# Editing a minibinder against a streptococcal PTS subunit IIA

The target was PTS system transporter subunit IIA from Streptococcus.

Target sequence: MKNDDVGIYLEQPLTDKKSALKFLYDNCNIKDHISHNFFLENLEKREKQGSIEIAEGVILPHFEHEALTRTKIIIIRPLESIKNWSSTISKVDLVIALLYKAGDSLNEIKMLMKMLAKDSVIESLKNEEIEIVNQIIRSKLCK

Starting binder sequence: MSEEEKEEKKKRLRREMRKEMMDELIDLLDKAEKTGESLDEALDVFNDIIDRNKKIEEELLKS

All structures and changes in binding described here were predicted by computation, not measured.

## S38->A + F46->D

Binder S38, in a loop, only grazed target E64, while F46, on the binder's second helix, packed against target I54. The predicted verdict on S38->A + F46->D was far worse binding than the parent, meaning the best design so far. No reliable bound arrangement emerged. A carboxylate beside a hydrophobic isoleucine was a plausible cause, though the two edits were not separated.

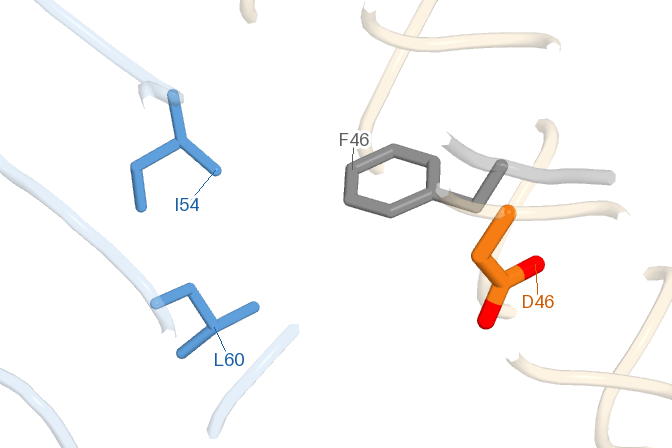
Binder edit F46->D near target I54 and L60, with the old side chain gray, the new one orange and target residues blue. Here and below, any dashes link polar atoms that lie close in one sampled model; the text goes by what most predictions agree on, which may be fewer bonds.

## M21->R + F46->L

M21, on the binder's first helix, shared target I54 with binder F46. Versus the parent, M21->R + F46->L was predicted to bind worse. Its placement was again uncertain. The added charge, the loss of the aromatic ring or both may have spoiled the nonpolar cover over that isoleucine.

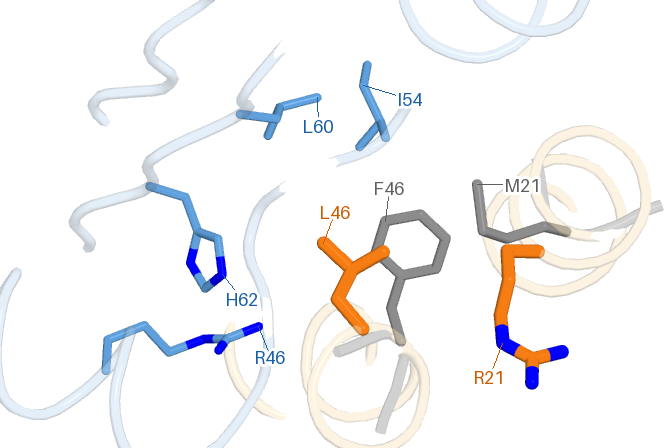
Binder edits M21->R + F46->L near target R46, I54, L60 and H62.

## M22->L + D40->K

Binder M22 (first helix) lay against target M113 and A117. Binder D40 (second helix) formed a salt bridge with target R46 and a backbone hydrogen bond with target E64, despite sharing the glutamate's charge. M22->L + D40->K was a predicted loss for binding. The leucine traded target M113 for L116, and the lysine lost both polar interactions while bringing positive charge near target R46. Either change could have been costly.

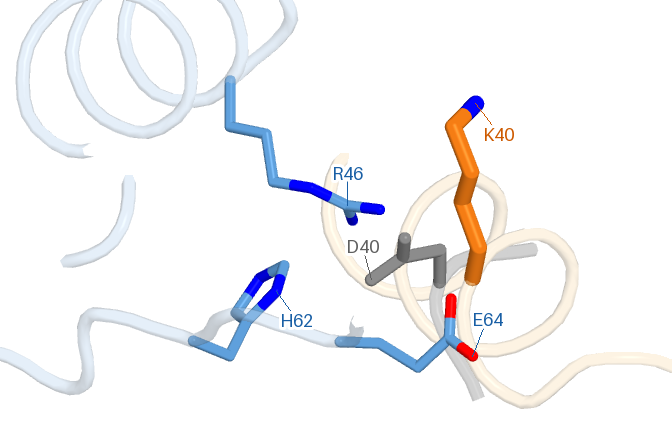
Binder edit D40->K near target R46, H62 and E64.

## K54->R

Binder K54, on the second helix, packed against target S51 and E53, hydrogen-bonding to the first and forming a salt bridge with the second. In the model, K54->R seemed not to matter for binding, and the parent was retained. Arginine kept only the hydrogen bond, suggesting that the salt bridge contributed little.

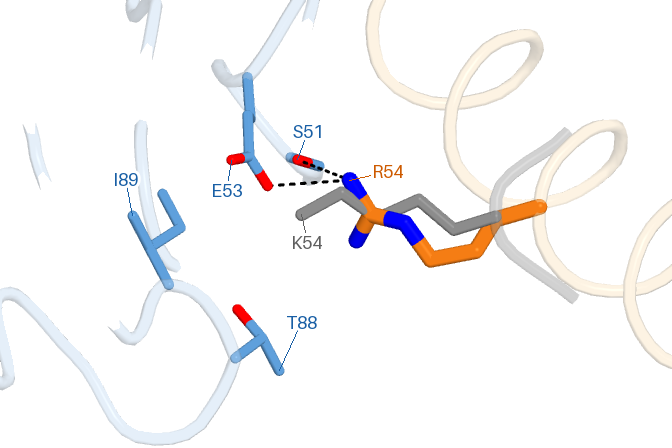
Binder edit K54->R near target S51, E53, T88 and I89.

## L29->A

Binder L29, on the first helix, rested on target L106 and K110. For the L29->A variant, predicted affinity fell steeply relative to the parent. The binder could not be placed with confidence. Alanine was probably too short to fill the space against the leucine and the nonpolar stem of the lysine.

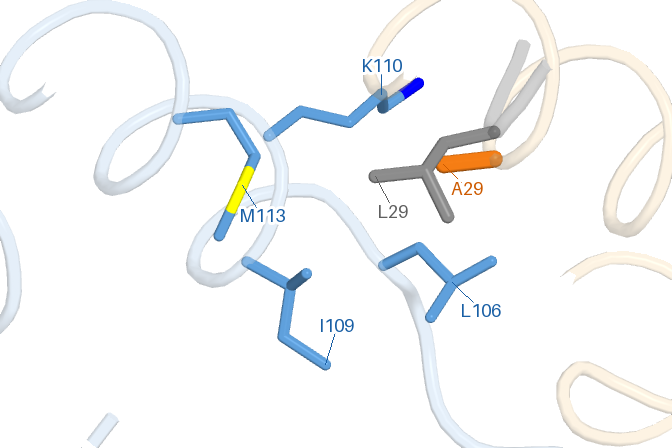
Binder edit L29->A near target L106, I109, K110 and M113.

## N47->S

Binder N47, on the second helix, packed on target loop residues G50 and S51 and hydrogen-bonded to the S51 backbone and to target H62. N47->S was computed to be a gain for binding and became the new parent. Serine kept only the G50 contact, and binder D51 drew away from the loop, but binder L39 now reached target L98 and I109. The smaller residue may have let the helix settle into hydrophobic packing worth more than the lost hydrogen bonds.

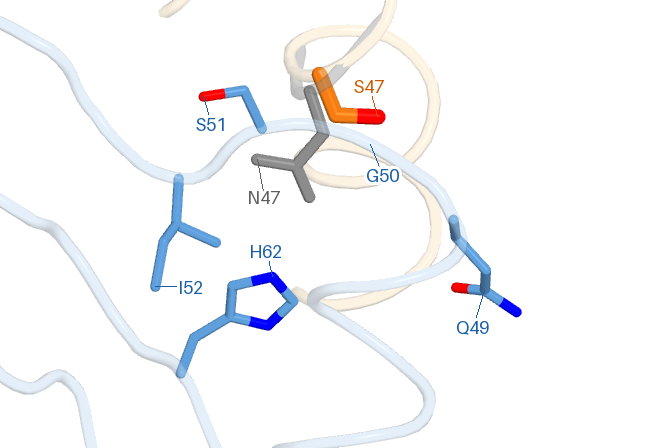
Binder edit N47->S near target Q49, G50, S51, I52 and H62.

## M21->L + D30->Y

Binder M21 touched target I54, and D30, also on the first helix, formed a salt bridge with target K110. The prediction for M21->L + D30->Y was much weaker binding. Leucine still met I54, but tyrosine hardly reached K110, and binder R18 lost its hydrogen bond to the target A117 backbone. Removing the lysine's acidic partner was a likely cost, although the leucine may have contributed.

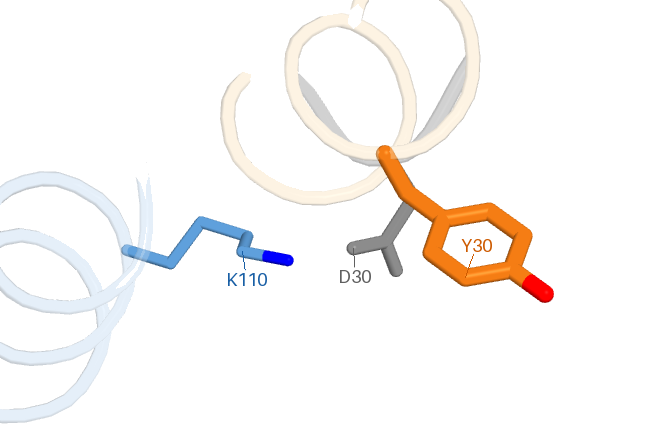
Binder edit D30->Y near target K110.

## D40->K + S47->N

In this parent, binder D40 engaged target R46, H62 and E64, and binder S47 touched target G50. Against the parent, D40->K + S47->N was expected to bind less well. The lysine made almost no contact, while the restored asparagine hydrogen-bonded to target H62 and the backbones of R46 and G50. Asparagine had already fared worse than serine here, so the cost of the charge reversal remained uncertain.

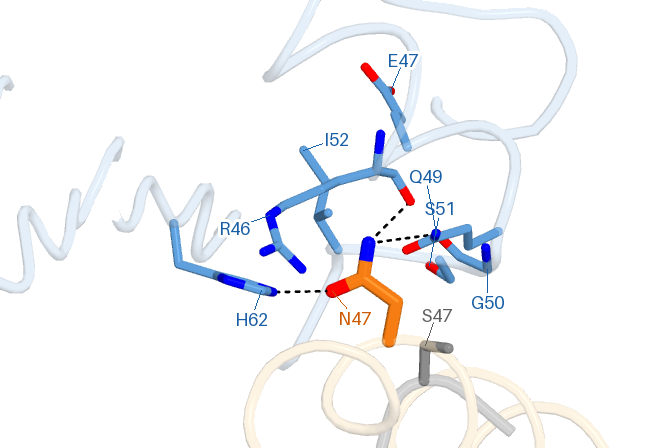
Binder edit S47->N near target R46, Q49, G50, S51 and H62.

## I26->V + D30->E

On the first helix, binder I26 packed against target M113 and K114, and binder D30 paired with target K110. I26->V + D30->E was a modelled gain for binding, and both edits joined S47 in the new parent. Valine kept the same partners, while glutamate lay against K110 without a salt bridge. A smaller hydrophobe and a longer acid may have fitted this target helix better, but the contacts did not clearly explain the gain, and neither edit was tested alone.

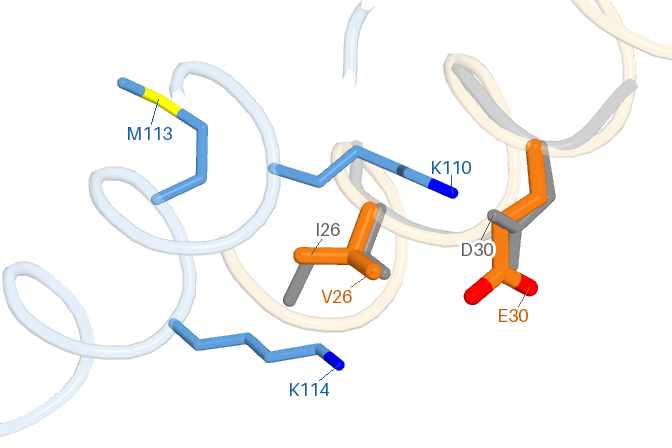
Binder edits I26->V + D30->E near target K110, M113 and K114.

## A42->L

Binder A42, on the second helix, had no lasting contact with the target. A42->L appeared to hurt predicted binding severely. Leucine found no steady partner either, and binder R18 lost its hold on target A55 and A117. The effect was presumably indirect, perhaps from extra bulk shifting the binder's helices.

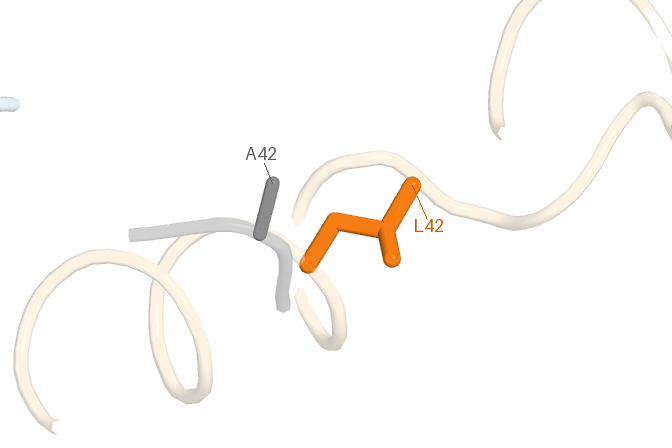
Binder edit A42->L, with no target residue near enough to be drawn.

## M22->L + A42->L

Binder M22 now spanned target I54, M113 and A117, while binder A42 stood clear of the target. For the M22->L + A42->L variant, computed affinity dropped far below the parent's. Binder L22 touched target L116 and A117 but missed I54 and M113, and binder L42 again had no steady partner. Since A42->L was already damaging alone, the share owed to position 22 was unclear.

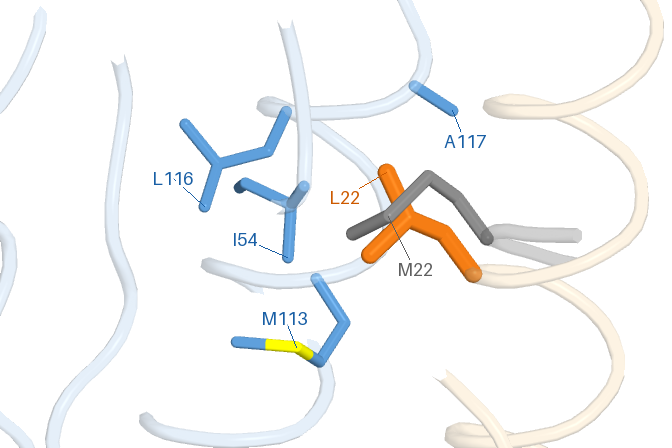
Binder edit M22->L near target I54, M113, L116 and A117.

## L43->R + S47->E

Binder L43, on the second helix, packed on target H62, and binder S47 on target G50. On the computed evidence, L43->R + S47->E was a large loss for binding. The glutamate gained a salt bridge to target R46 and a hydrogen bond to H62, but the new arginine also lay near R46, and binder L39 left target L98. Charge repulsion and crowding may have outweighed the new bonds.

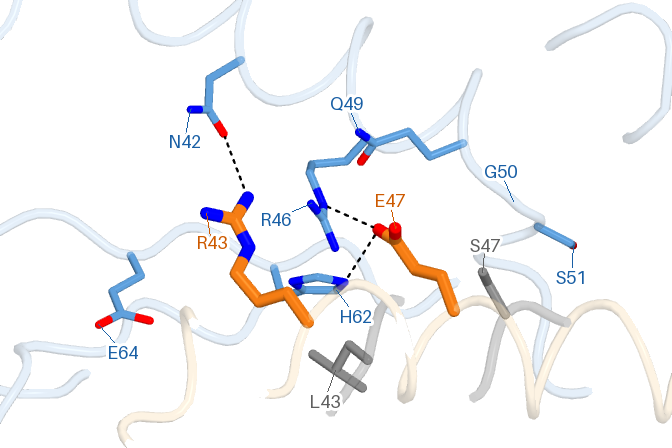
Binder edits L43->R + S47->E near target R46, G50, H62 and E64.

## R18->W + I50->Q

Binder R18 (first helix) packed on target A55 and A117, hydrogen-bonded to the L116 and A117 backbones and formed a salt bridge with D119. Binder I50 (second helix) lay on target S51 and I52. The predicted call on R18->W + I50->Q was far worse binding. Tryptophan kept the L116 hydrogen bond but lost the other polar interactions, and glutamine exchanged packing for a bond to the target E53 backbone. The indole also reached target I54, possibly displacing binder M21, M22 and F46, which all lost that contact.

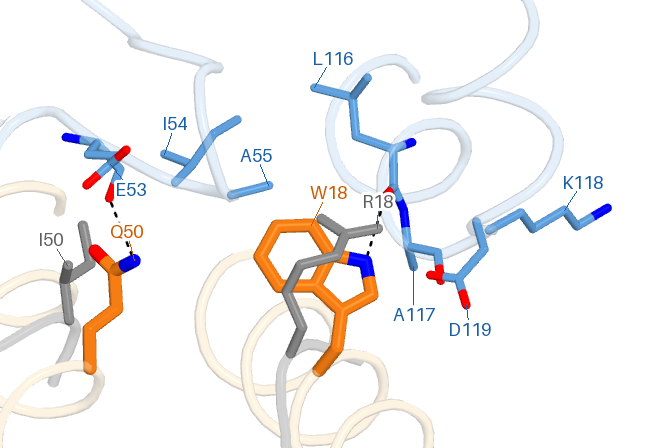
Binder edits R18->W + I50->Q near target E53, I54, A55, L116, A117 and D119.

## L39->A + A42->L

Binder L39, on the second helix, packed against target L98 and Y100 and made a backbone hydrogen bond with E64; binder A42 had no steady partner. Compared with the parent, L39->A + A42->L was predicted to bind more weakly. Alanine gave up that packing, but binder L42 now reached target Y100 and L106. The loss was milder than with A42->L alone, suggesting that trimming position 39 made room for the new leucine.

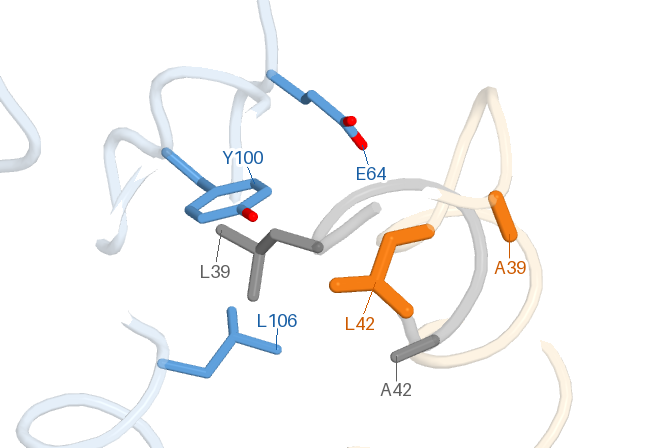
Binder edits L39->A + A42->L near target E64, Y100 and L106, with the old binder laid onto the new pose.

## M22->L

Binder M22, which bridged target I54, M113 and A117, was here changed alone. M22->L was a heavy loss for predicted binding. Leucine again touched only target L116 and A117, and binder R18 lost its hydrogen bonds to their backbones. The branched side chain apparently could not follow methionine's flexible path between the target's loop and helix.

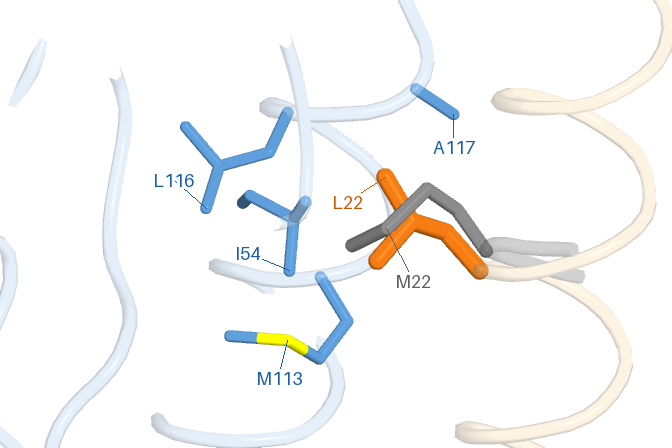
Binder edit M22->L near target I54, M113, L116 and A117.

## M22->L + D51->E

Binder M22 filled the site at target I54, M113 and A117, whereas binder D51, on the second helix, merely brushed target G50 and S51. In the model, M22->L + D51->E seemed to harm binding greatly. The glutamate gained a hydrogen bond to the target S51 backbone, which evidently did not offset leucine's recurring failure to reach I54 and M113.

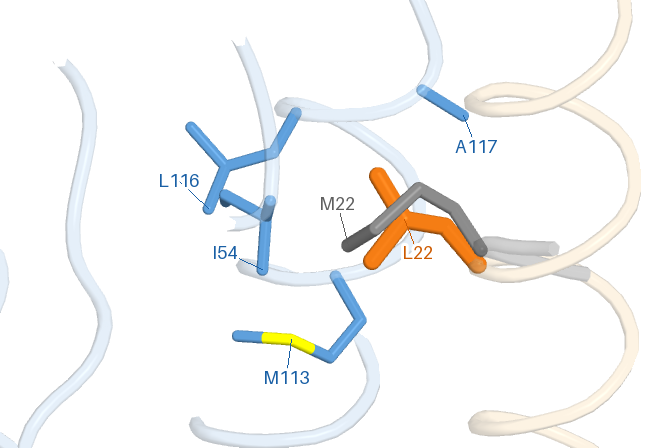
Binder edit M22->L beside target I54, M113, L116 and A117.

## K19->I + D40->E

Binder K19, on the first helix, scarcely met target A117, while binder D40 bonded with target R46, H62 and E64. With K19->I + D40->E, expected affinity fell sharply from the parent's. Isoleucine remained peripheral, and glutamate kept the aspartate's interactions and added to them, so the local contacts did not explain the result. The longer acid may have nudged the helix, since binder L39 lost target L98.

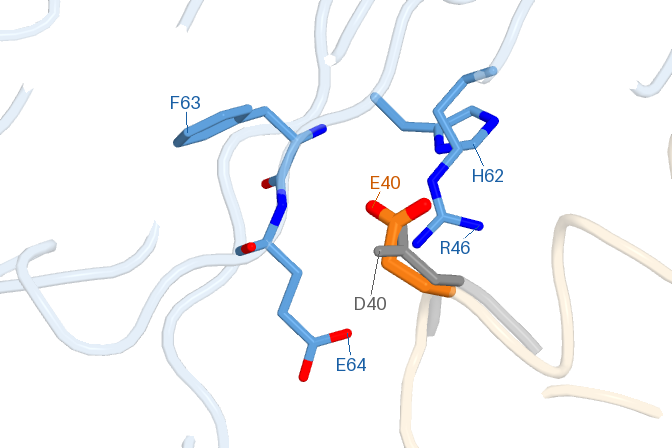
Binder edit D40->E near target R46, H62, F63 and E64.

## K19->I + D51->E

Binder K19 and D51 sat at the margins, just touching target A117 and the target G50–S51 loop, respectively. As modelled, K19->I + D51->E was a loss for binding. Neither new side chain made a substantial contact, but binder R18 lost its bond to the target A117 backbone and binder L39 left target L98. The milder loss hinted that D40->E had added to the previous design's trouble, though neither edit was isolated.

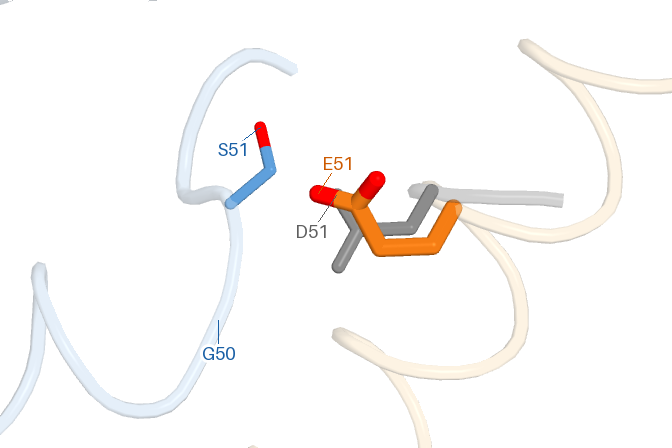
Binder edit D51->E near target G50 and S51.

## L29->M

In this parent, binder L29 packed only on target K110. The computed verdict on L29->M was worse binding. Methionine also reached target I109 and M113, but binder V26 lost M113 and binder R18 lost A117. Taken with L29->A, this suggested a site suited to leucine's shape, with alanine too small and methionine unsettling its neighbors.

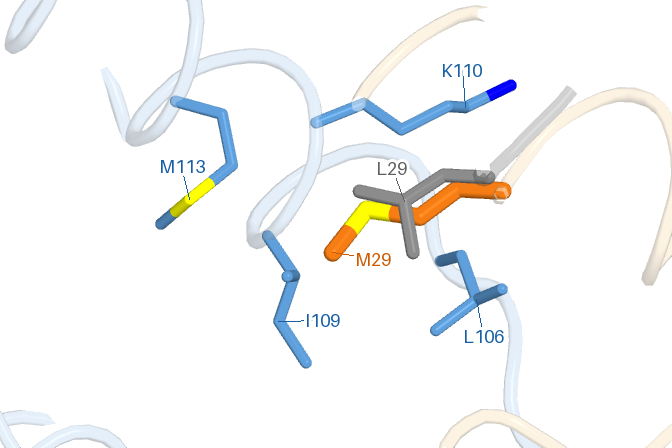
Binder edit L29->M near target L106, I109, K110 and M113.

## The final design

The best design overall carried I26->V + D30->E + N47->S. It was predicted to bind far better than the starting binder, with a confidently modelled interface.

Final binder sequence: MSEEEKEEKKKRLRREMRKEMMDELVDLLEKAEKTGESLDEALDVFSDIIDRNKKIEEELLKS

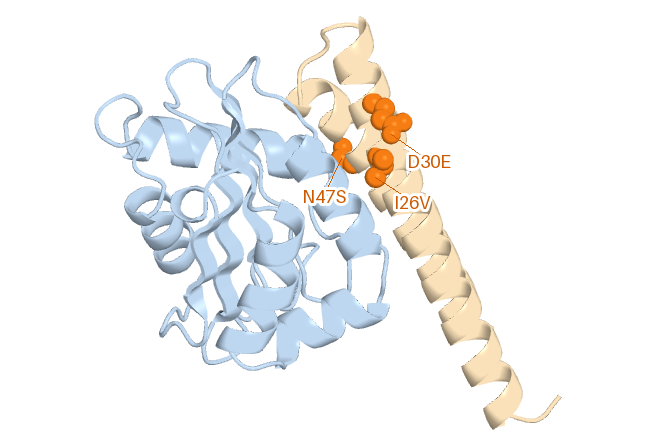
The whole final complex, with the target pale blue, the binder pale orange and side chains that differ from the start as orange spheres.

## What this target wants from a binder

The predictions favored closely fitted hydrophobic packing. The clearest evidence came from single edits to the binder: methionine at 22 to span target I54, M113 and A117, leucine at 29 against target K110, small serine at 47 against target G50, and alanine at 42 despite its lack of direct contact. Paired edits, with less certainty, supported keeping binder M21 and F46 on target I54, L39 on target L98 and Y100, L43 on target H62, and I50 on target S51 and I52.

Around this packing, the favored design placed binder R18 against target D119 and the nearby backbone, and the short acid D40 against target R46. Binder V26 and E30 were favored as a pair along target K110, M113 and K114, while binder position 54 accepted lysine or arginine.

The predictions argued against leucine at binder position 22, extra bulk at 42, and charge beside target I54 or positive charge near target R46, although the charge changes were only tried alongside other edits. New contacts were a poor guide on their own: designs that added them while loosening binder R18 or L39 were repeatedly predicted to bind worse.